The target is a DUF86 domain-containing protein from a Deltaproteobacteria bacterium.

Target sequence: MLIIREDQMEVLGNYMLNKFENALVTHLNLYFPEKCEAMGESGVREMIRHGIAQAKSYGIVIEYQVSRYINLMFMLGKDFDTDSALPWASEILLNSSFEGTFAKIETLCRAADTHSK

Starting minibinder sequence: NPPTYTAKEFVKKLAEIAPQFKDQLGELPDDMTNAQAEALIQKVMKADPEFAKVFEEEMAKPPQ

Predicted complex (target, then binder):
């Protein structure tokens, strides 16, 4: 029977979180190079941690969907989910009628694309 | 004695903090057994050999 000590759990957990963050830093530098340069690596990592926490609060935990949520933060602002200039964002994120997070994140991304025009 | 975690508890934690493994983990059953959880860990290790190396190295470390 596999047994994991608390110190082992912490090391493995930190490894997993760091690996996901590192992949996102690379991706965000590719797609938003000027914003990433302006805020620096520590600023980018803070944005990622904020985005992971906020996405999770909306039930969004799948890697691809979390990365799309964080892309929207870079497009629209750190707190786009509660921005009164973007009332559609909170409307979509808080809508309980979606039958899963896939439809919710797709609807959110389409709205953002329309707005960014 | 410091806290320890079963395979079930580890897999639940992994699903919570490692979105990159969601495809391998899928939806976790409410009544997941430790044997099922160990099989999921092996599935993740097979999909990610770097994780497998880190996991095996960490499991081999003595208590601190």
């Amino acid at each position: 029977m596999l047994i994991i000590r608390e110190d082992q759990m912490e090391v493995l957990g930190n490894y997993m979180l760091n690996k996901f963050e590192n992949a996102l830093v690379t991706h965000l530098n590719l797609y938003f190079p000027e914003k990433c340069e302006a805020m620096g690596e520590s600023g980018v990592r803070e944005m990622i941690r904020h985005g992971i926490a906020q996405a999770k609060s909306y039930g969004i935990v799948i890697e691809y969907q979390v990365s799309r949520y964080i892309n929207l933060m870079f497009m629209l602002g750190k707190d786009f989910d509660t921005d009164s200039a973007l009332p559609w964002a909170s409307e979509i994120l808080l809508n309980s009628s979606f039958e899963g997070t896939f439809a919710k994140i797709e609807t959110l991304c389409r709205a953002a694309d329309t707005h960014s025009k | 004695n410091p806290p320890t975690y079963t395979a079930k508890e580890f897999v639940k934690k992994l699903a919570e903090i490692a979105p990159q493994f969601k495809d391998q983990l899928g939806e976790l059953p409410d009544d997941m057994t430790n044997a099922q959880a160990e099989a999921l860990i092996q599935k993740v290790m097979k999909a990610d050999p770097e994780f497998a190396k880190v996991f095996e190295e960490e499991m081999a470390k003595p208590p601190q």

All structures and effects on binding described here are computed predictions, not laboratory measurements.

## Design 1: V54I

Problem: The binder's Val54, in helix 4, rests against target Tyr15. V54I would impair recognition of the target. True?

Solution: Not true; predicted recognition stays about steady, and the starting sequence remains the working design. Ile54 also meets Tyr15, which suggests that either branched hydrophobic side chain suits this ring.

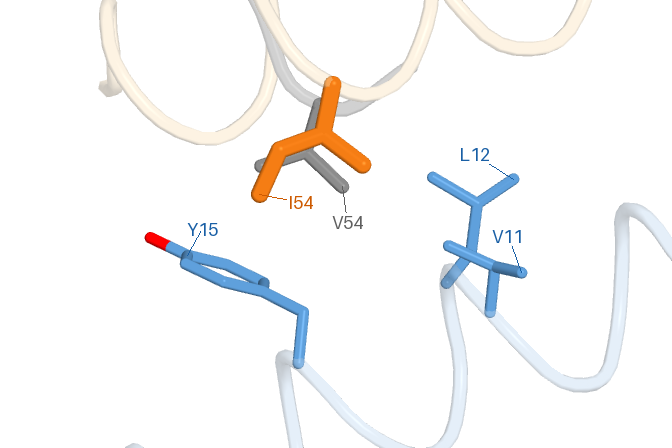
V54I beside target Val11, Leu12 and Tyr15 (blue), with the old side chain (gray) overlaid on the pose of the new (orange). Here and below, any dashes link polar atoms that lie close in one sampled model; the text follows the consensus of the predictions, so the two can differ.

## Design 2: E58Y

Problem: Binder Glu58, in helix 4, touches target Gln8, Val11 and Leu12, hydrogen-bonds to Gln8 through its backbone, and lies near the like-charged Asp7. How does E58Y affect recognition?

Solution: Predicted recognition suffers, and the mutation is dropped. The binder cannot be placed reliably, so contacts offer no explanation. Tyrosine's bulk may outweigh any relief from charge repulsion.

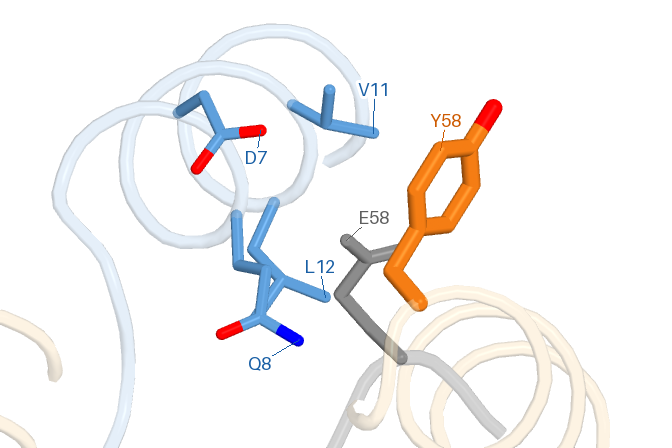
E58Y with target Asp7, Gln8, Val11 and Leu12.

## Design 3: K13N, D48P, F51W

Problem: The binder's Lys13 (helix 1) touches target Met9, its loop residue Asp48 forms a salt bridge with target Lys19, and its Phe51 (helix 4) meets target Tyr15 and Met16. Do K13N, D48P and F51W together gain affinity?

Solution: No, predicted affinity falls sharply, and the set is discarded. No trustworthy pose emerges. Proline cannot form the salt bridge and tryptophan may crowd the interface, but no single mutation can be blamed.

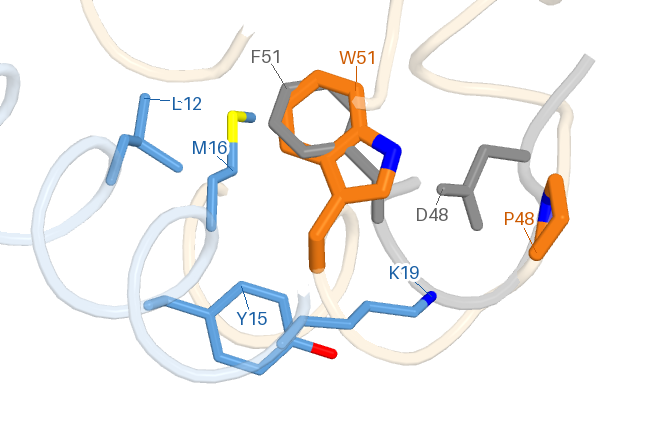
F51W and D48P with target Leu12, Tyr15, Met16 and Lys19.

## Design 4: Q20N

Problem: Binder Gln20, in helix 2, hydrogen-bonds to the backbone of target Met16, while its own backbone bonds to target Glu63. Predict the outcome of Q20N on complex formation.

Solution: Complex formation is predicted to be strongly favoured, and this becomes the working design. Asn20 keeps the Met16 bond and nestles against target Met16, Phe20 and Glu63, while binder Ile17 reaches target Leu17. The shorter amide probably lets the surfaces fit more closely.

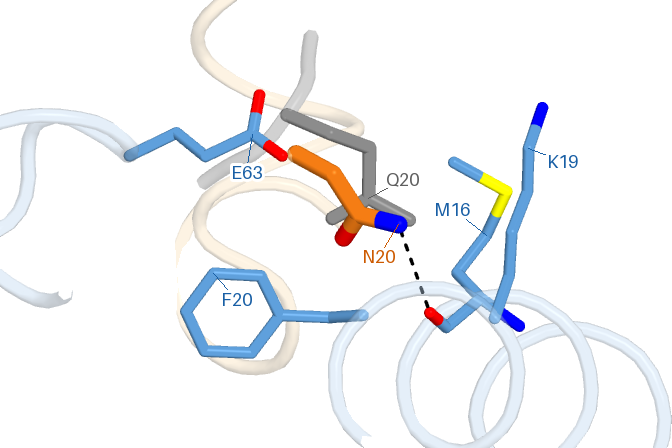
Q20N with target Met16, Lys19, Phe20 and Glu63.

## Design 5: F21W

Problem: Binder Phe21, in helix 2, leans on target Met16. F21W would impair recognition. True?

Solution: True, recognition is predicted to be impaired, so Phe21 stays. Trp21 still touches Met16, but binder Asn20 loses its hydrogen bond and packing with that residue. The larger ring seems to displace its neighbour.

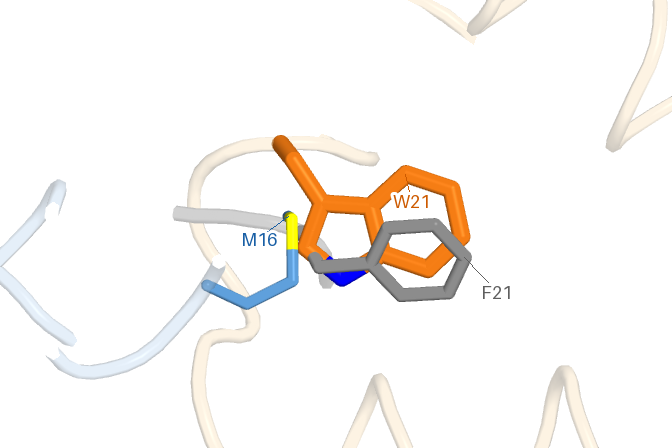
F21W with target Met16, the old binder overlaid on the new pose.

## Design 6: P3E, L14P, E58D

Problem: The binder's loop residue Pro3 shares a backbone hydrogen bond with target Glu6, its Leu14 (helix 1) touches target Met16, and its Glu58 meets target Gln8 and Val11. What do P3E, L14P and E58D do to recognition?

Solution: Modelled recognition suffers greatly, and none is kept. Glu3 and Pro14 only graze the target, and Asp58 holds Val11 but loses Gln8. Proline may distort helix 1, whose Ala7 and Lys13 also lose contacts, though its effect is not isolated.

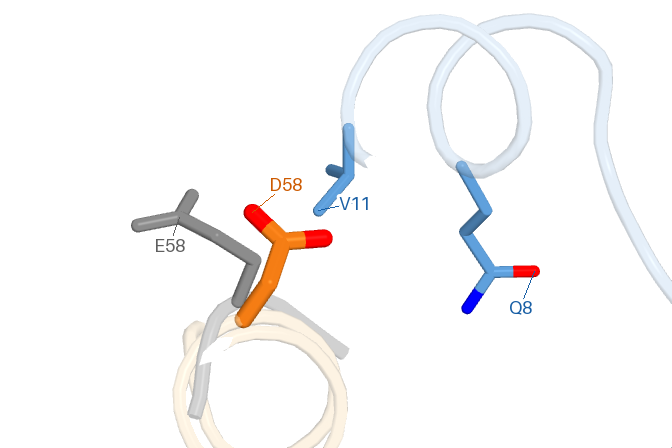
E58D with target Gln8 and Val11, the old binder overlaid on the new pose.

## Design 7: A18I

Problem: Binder Ala18, in the loop after helix 1, sits against target Met16 and Leu17. Is A18I a gain-of-affinity mutation?

Solution: No, it reduces predicted affinity, so Ala18 stays. Ile18 keeps both partners, but binder Asn20 loses its hold on target Met16 and Phe20. The added bulk probably props the surfaces apart.

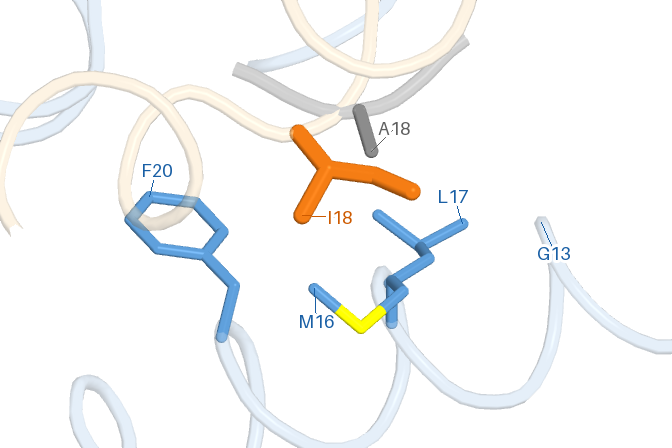
A18I with target Gly13, Met16, Leu17 and Phe20.

## Design 8: K13A, K22D

Problem: Binder Lys13 touches target Met9, and binder Lys22 (helix 2) touches target Val61. Predict the outcome of K13A with K22D on complex formation.

Solution: Complex formation is predicted to be disfavoured, and both lysines stay. Ala13 hardly reaches Met9, and Asp22 has no consistent partner. Lysine's long hydrocarbon stem may supply useful packing at either site or both.

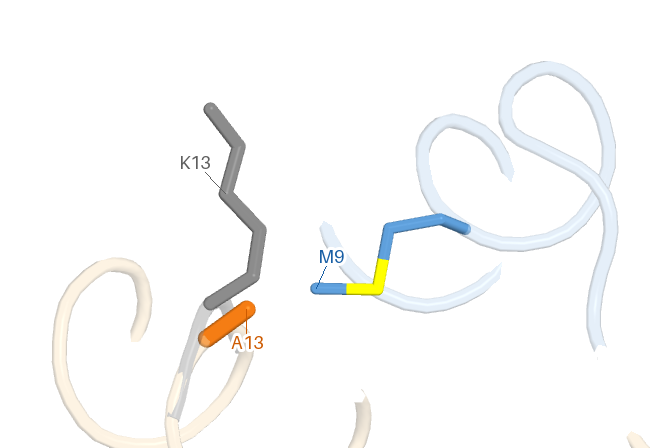
K13A with target Met9.

## Design 9: P19V, K61R

Problem: Binder Pro19, in helix 2, fits against target Phe20, Glu63 and Val66. The backbone of binder Lys61, in a loop, hydrogen-bonds to target Arg5. P19V with K61R would impair recognition. True?

Solution: True, predicted recognition is severely impaired, and the pair is discarded. Arg61 keeps the Arg5 bond, whereas Val19 trades target Phe20 for Ile62, and binder Asn20 lets go of target Met16. This points towards P19V without proving it responsible.

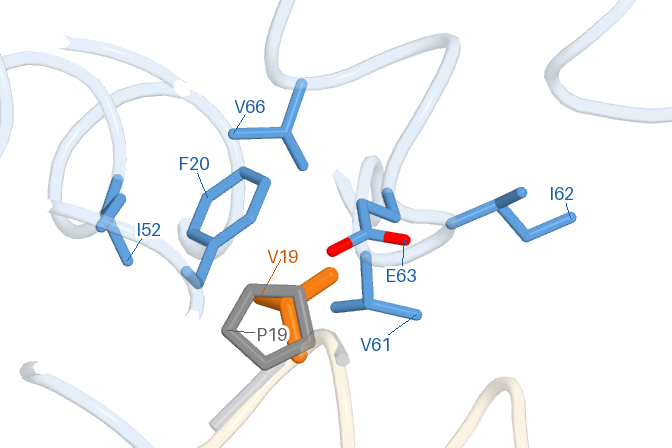
P19V with target Phe20, Ile52, Val61, Ile62, Glu63 and Val66.

## Design 10: E38W, F51M, P63Y

Problem: The binder's Glu38 (helix 3) touches target Leu2 and hydrogen-bonds to its backbone. Binder Phe51 meets target Tyr15 and Met16, and binder Pro63, in the tail, meets target Arg5. How does recognition respond to E38W, F51M and P63Y?

Solution: Recognition is expected to suffer, and the working design stands. The new residues keep the same partners, but Trp38 lacks the hydrogen bond. That loss may contribute, as may removing the aromatic ring at position 51.

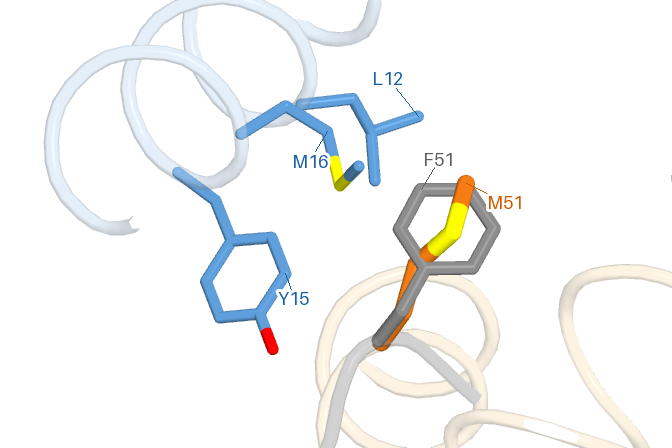
F51M with target Leu12, Tyr15 and Met16.

## Design 11: Y5F, T6D

Problem: In the binder's opening loop, Tyr5 pairs backbones with target Ile4, hydrogen-bonds to target Glu6, and packs against both and target Met9. Binder Thr6 skims target Leu2, Ile3 and Ile4. Do Y5F and T6D raise affinity?

Solution: No, predicted affinity is about unchanged, and neither is adopted. Phe5 retains the backbone pairing and packing and adds target Arg5, while Asp6 stays peripheral. The lost hydrogen bond to Glu6 appears dispensable.

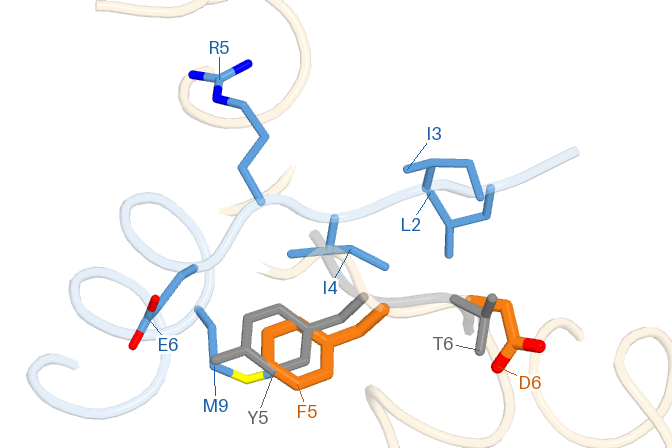
Y5F and T6D with target Leu2, Ile3, Ile4, Arg5, Glu6 and Met9.

## Design 12: Y5Q, L14A, P63L

Problem: Binder Tyr5 lies against target Ile4, Glu6 and Met9, binder Leu14 against target Met16, and binder Pro63 against target Arg5. Predict the outcome of Y5Q, L14A and P63L on complex formation.

Solution: Complex formation is predicted to be strongly disfavoured, and the set is dropped. Gln5 keeps the hydrogen bonds but not the packing, Ala14 merely brushes Met9, and Leu63 still meets Arg5. Lost hydrophobic surface at position 5, 14 or both is a plausible cause.

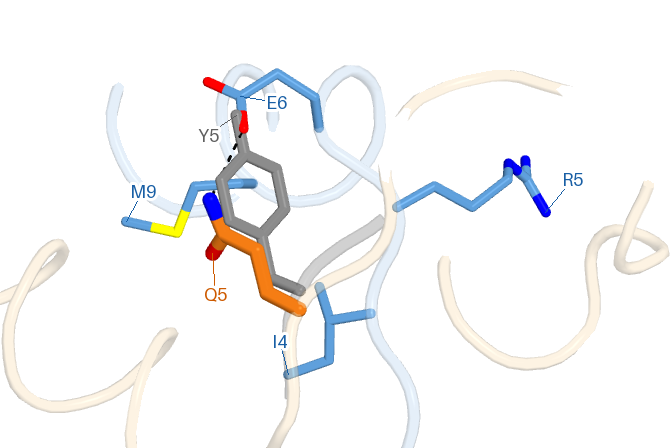
Y5Q with target Ile4, Arg5, Glu6 and Met9.

## Design 13: D23S, Q24M

Problem: In binder helix 2, Asp23 hydrogen-bonds to the backbone of target Glu63 and lies near its acidic side chain, while binder Gln24 grazes target Met16. D23S with Q24M would impair recognition. True?

Solution: Not true; predicted recognition improves, and both join the working design. Ser23 keeps the hydrogen bond without the negative charge, and Met24 still only grazes Met16. Reduced repulsion is a likely reason, although the mutations are not separated here.

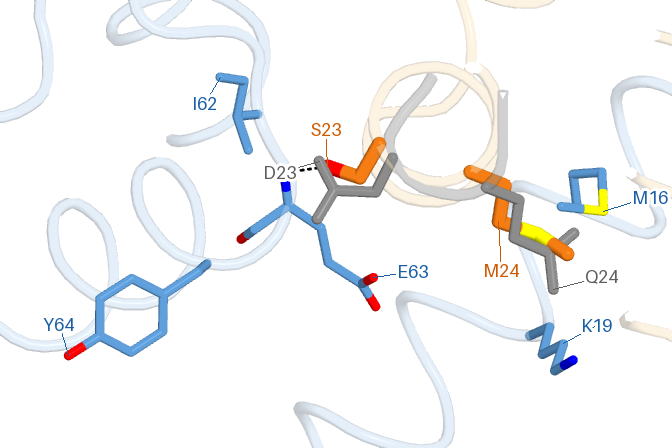
D23S and Q24M with target Met16, Lys19, Ile62, Glu63 and Tyr64.

## Design 14: P3K, L14M, K22R

Problem: Binder Pro3 pairs backbones with target Glu6, binder Leu14 now rests on target Gly13, and binder Lys22 touches target Val61. What effect do P3K, L14M and K22R have on recognition?

Solution: Modelled recognition improves, and all three are carried forward. Lys3 preserves the backbone bond, Met14 spreads over target Met9, Leu12, Gly13 and Met16, and Arg22 adds target Ile62. Broader packing or a positive charge near Glu6 could help, but the credit cannot be divided.

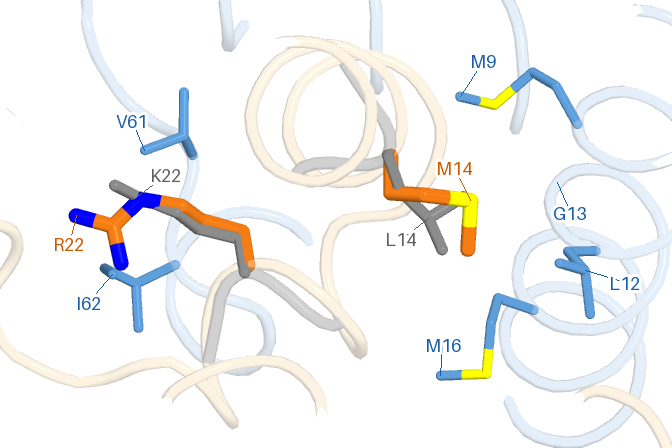
L14M and K22R with target Met9, Leu12, Gly13, Met16, Val61 and Ile62.

## Design 15: Y5R, E16D, F55Y

Problem: Binder Tyr5 contacts target Ile4, Glu6 and Met9. Binder Glu16 (helix 1) forms a salt bridge with target Lys56, and binder Phe55 (helix 4) touches target Leu2 and Leu12. Do Y5R, E16D and F55Y gain affinity?

Solution: No, computed affinity is essentially unchanged, and the working design stands. Arg5 keeps Ile4 and Met9 and forms a salt bridge with Glu6, Asp16 retains Lys56, and Tyr55 loses Leu2. The effects may cancel, or each may be small.

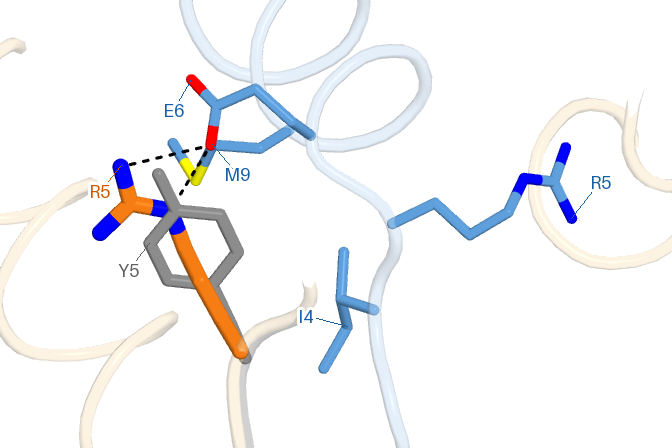
Y5R with target Ile4, Arg5, Glu6 and Met9.

## Design 16: F10I, I17F

Problem: In binder helix 1, Phe10 sits among target Ile4, Met9 and Leu12, and binder Ile17 meets target Gly13 and Leu17. Predict the outcome of F10I with I17F on complex formation.

Solution: Complex formation is predicted to be heavily disfavoured, and neither is kept. Ile10 exchanges target Leu12 for Leu2, Phe17 leaves its site for target Lys56, and binder Asn20 loses packing with target Met16. Composition is unchanged, so the placement of each shape probably matters.

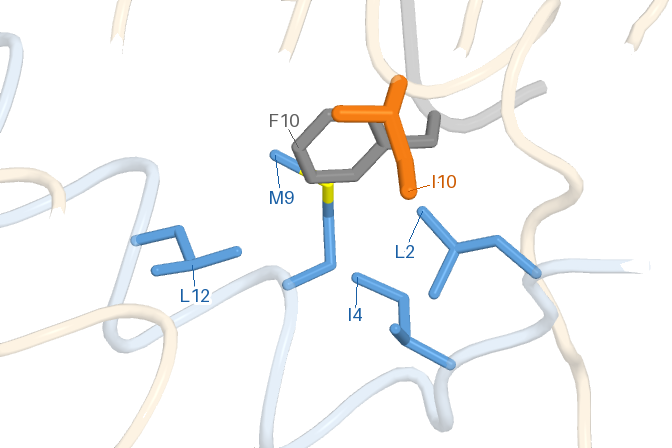
F10I with target Leu2, Ile4, Met9 and Leu12.

## Design 17: M24L, F55I

Problem: Binder Met24 scarcely reaches target Met16, and binder Phe55 touches target Leu2 and Leu12. M24L with F55I would impair recognition. True?

Solution: Not true; predicted recognition holds about steady, and neither is adopted. Leu24 remains marginal, and Ile55 keeps only Leu12. As in Design 15, the contact between position 55 and Leu2 seems expendable.

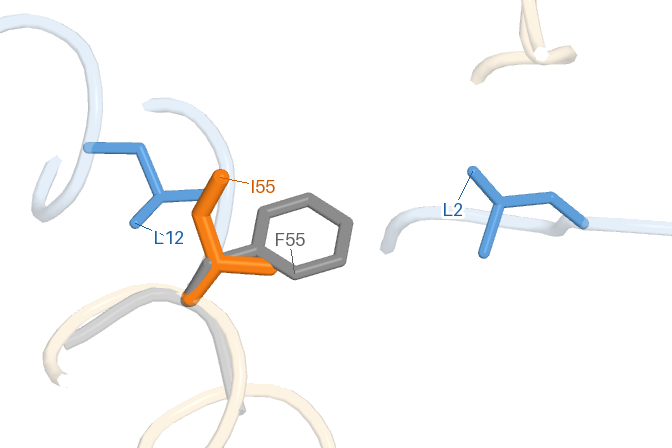
F55I with target Leu2 and Leu12.

## Design 18: M14L

Problem: Binder Met14 spans target Met9, Leu12, Gly13 and Met16. How does the reversion M14L affect recognition?

Solution: Predicted recognition looks essentially the same, and Met14 stays. Leu14 touches only Gly13, so methionine's extra contacts apparently add little. The gain in Design 14 therefore more likely comes from P3K, K22R or both.

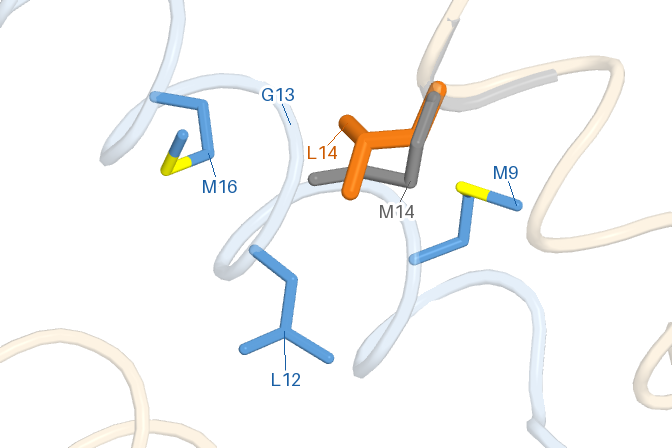
M14L with target Met9, Leu12, Gly13 and Met16.

## What the target wants from a binder

The best overall is Design 14, which carries P3K, L14M, Q20N, K22R, D23S and Q24M. Its interface is confidently modelled, and it is predicted to bind far better than the start.

Final sequence: NPKTYTAKEFVKKMAEIAPNFRSMLGELPDDMTNAQAEALIQKVMKADPEFAKVFEEEMAKPPQ

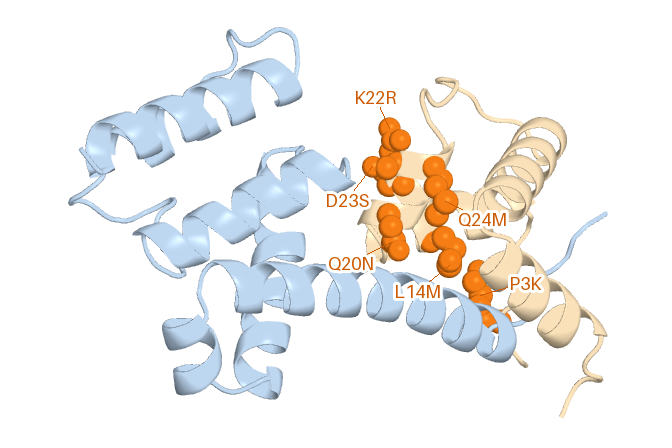
The final complex, with the target pale blue, the binder pale orange and side chains that differ from the start as orange spheres.

The predictions most clearly favour a close fit around target Met16, Phe20 and Glu63. The binder achieves it with the short amide of Asn20, supported by a small Ala18, Pro19 and Phe21. Designs that loosen Asn20 from Met16 all fare worse. Nearby, a neutral hydrogen-bonding residue at binder position 23 appears preferable to an acid, and a long basic side chain seems to suit position 22.

Along the target's hydrophobic stretch from Ile4 to Leu17, the predictions favour keeping binder Phe10, Ile17 and Phe51, with leucine or methionine at 14, although much of this evidence comes from combined mutations. Binder positions 3 and 5 supply backbone pairing, and position 5 accepts tyrosine, phenylalanine or arginine, each able to reach target Met9. Binder Lys13, Glu38, Asp48 and Glu58 seem worth retaining, while positions 24, 54 and 55 tolerate the similar side chains tried.

The predictions argue against extra bulk at binder positions 18 and 21 and against tyrosine at 58. Less certainly, they also discourage proline at 14 or 48, replacing Pro19, and trimming the side chains that cover target Met9 and Met16.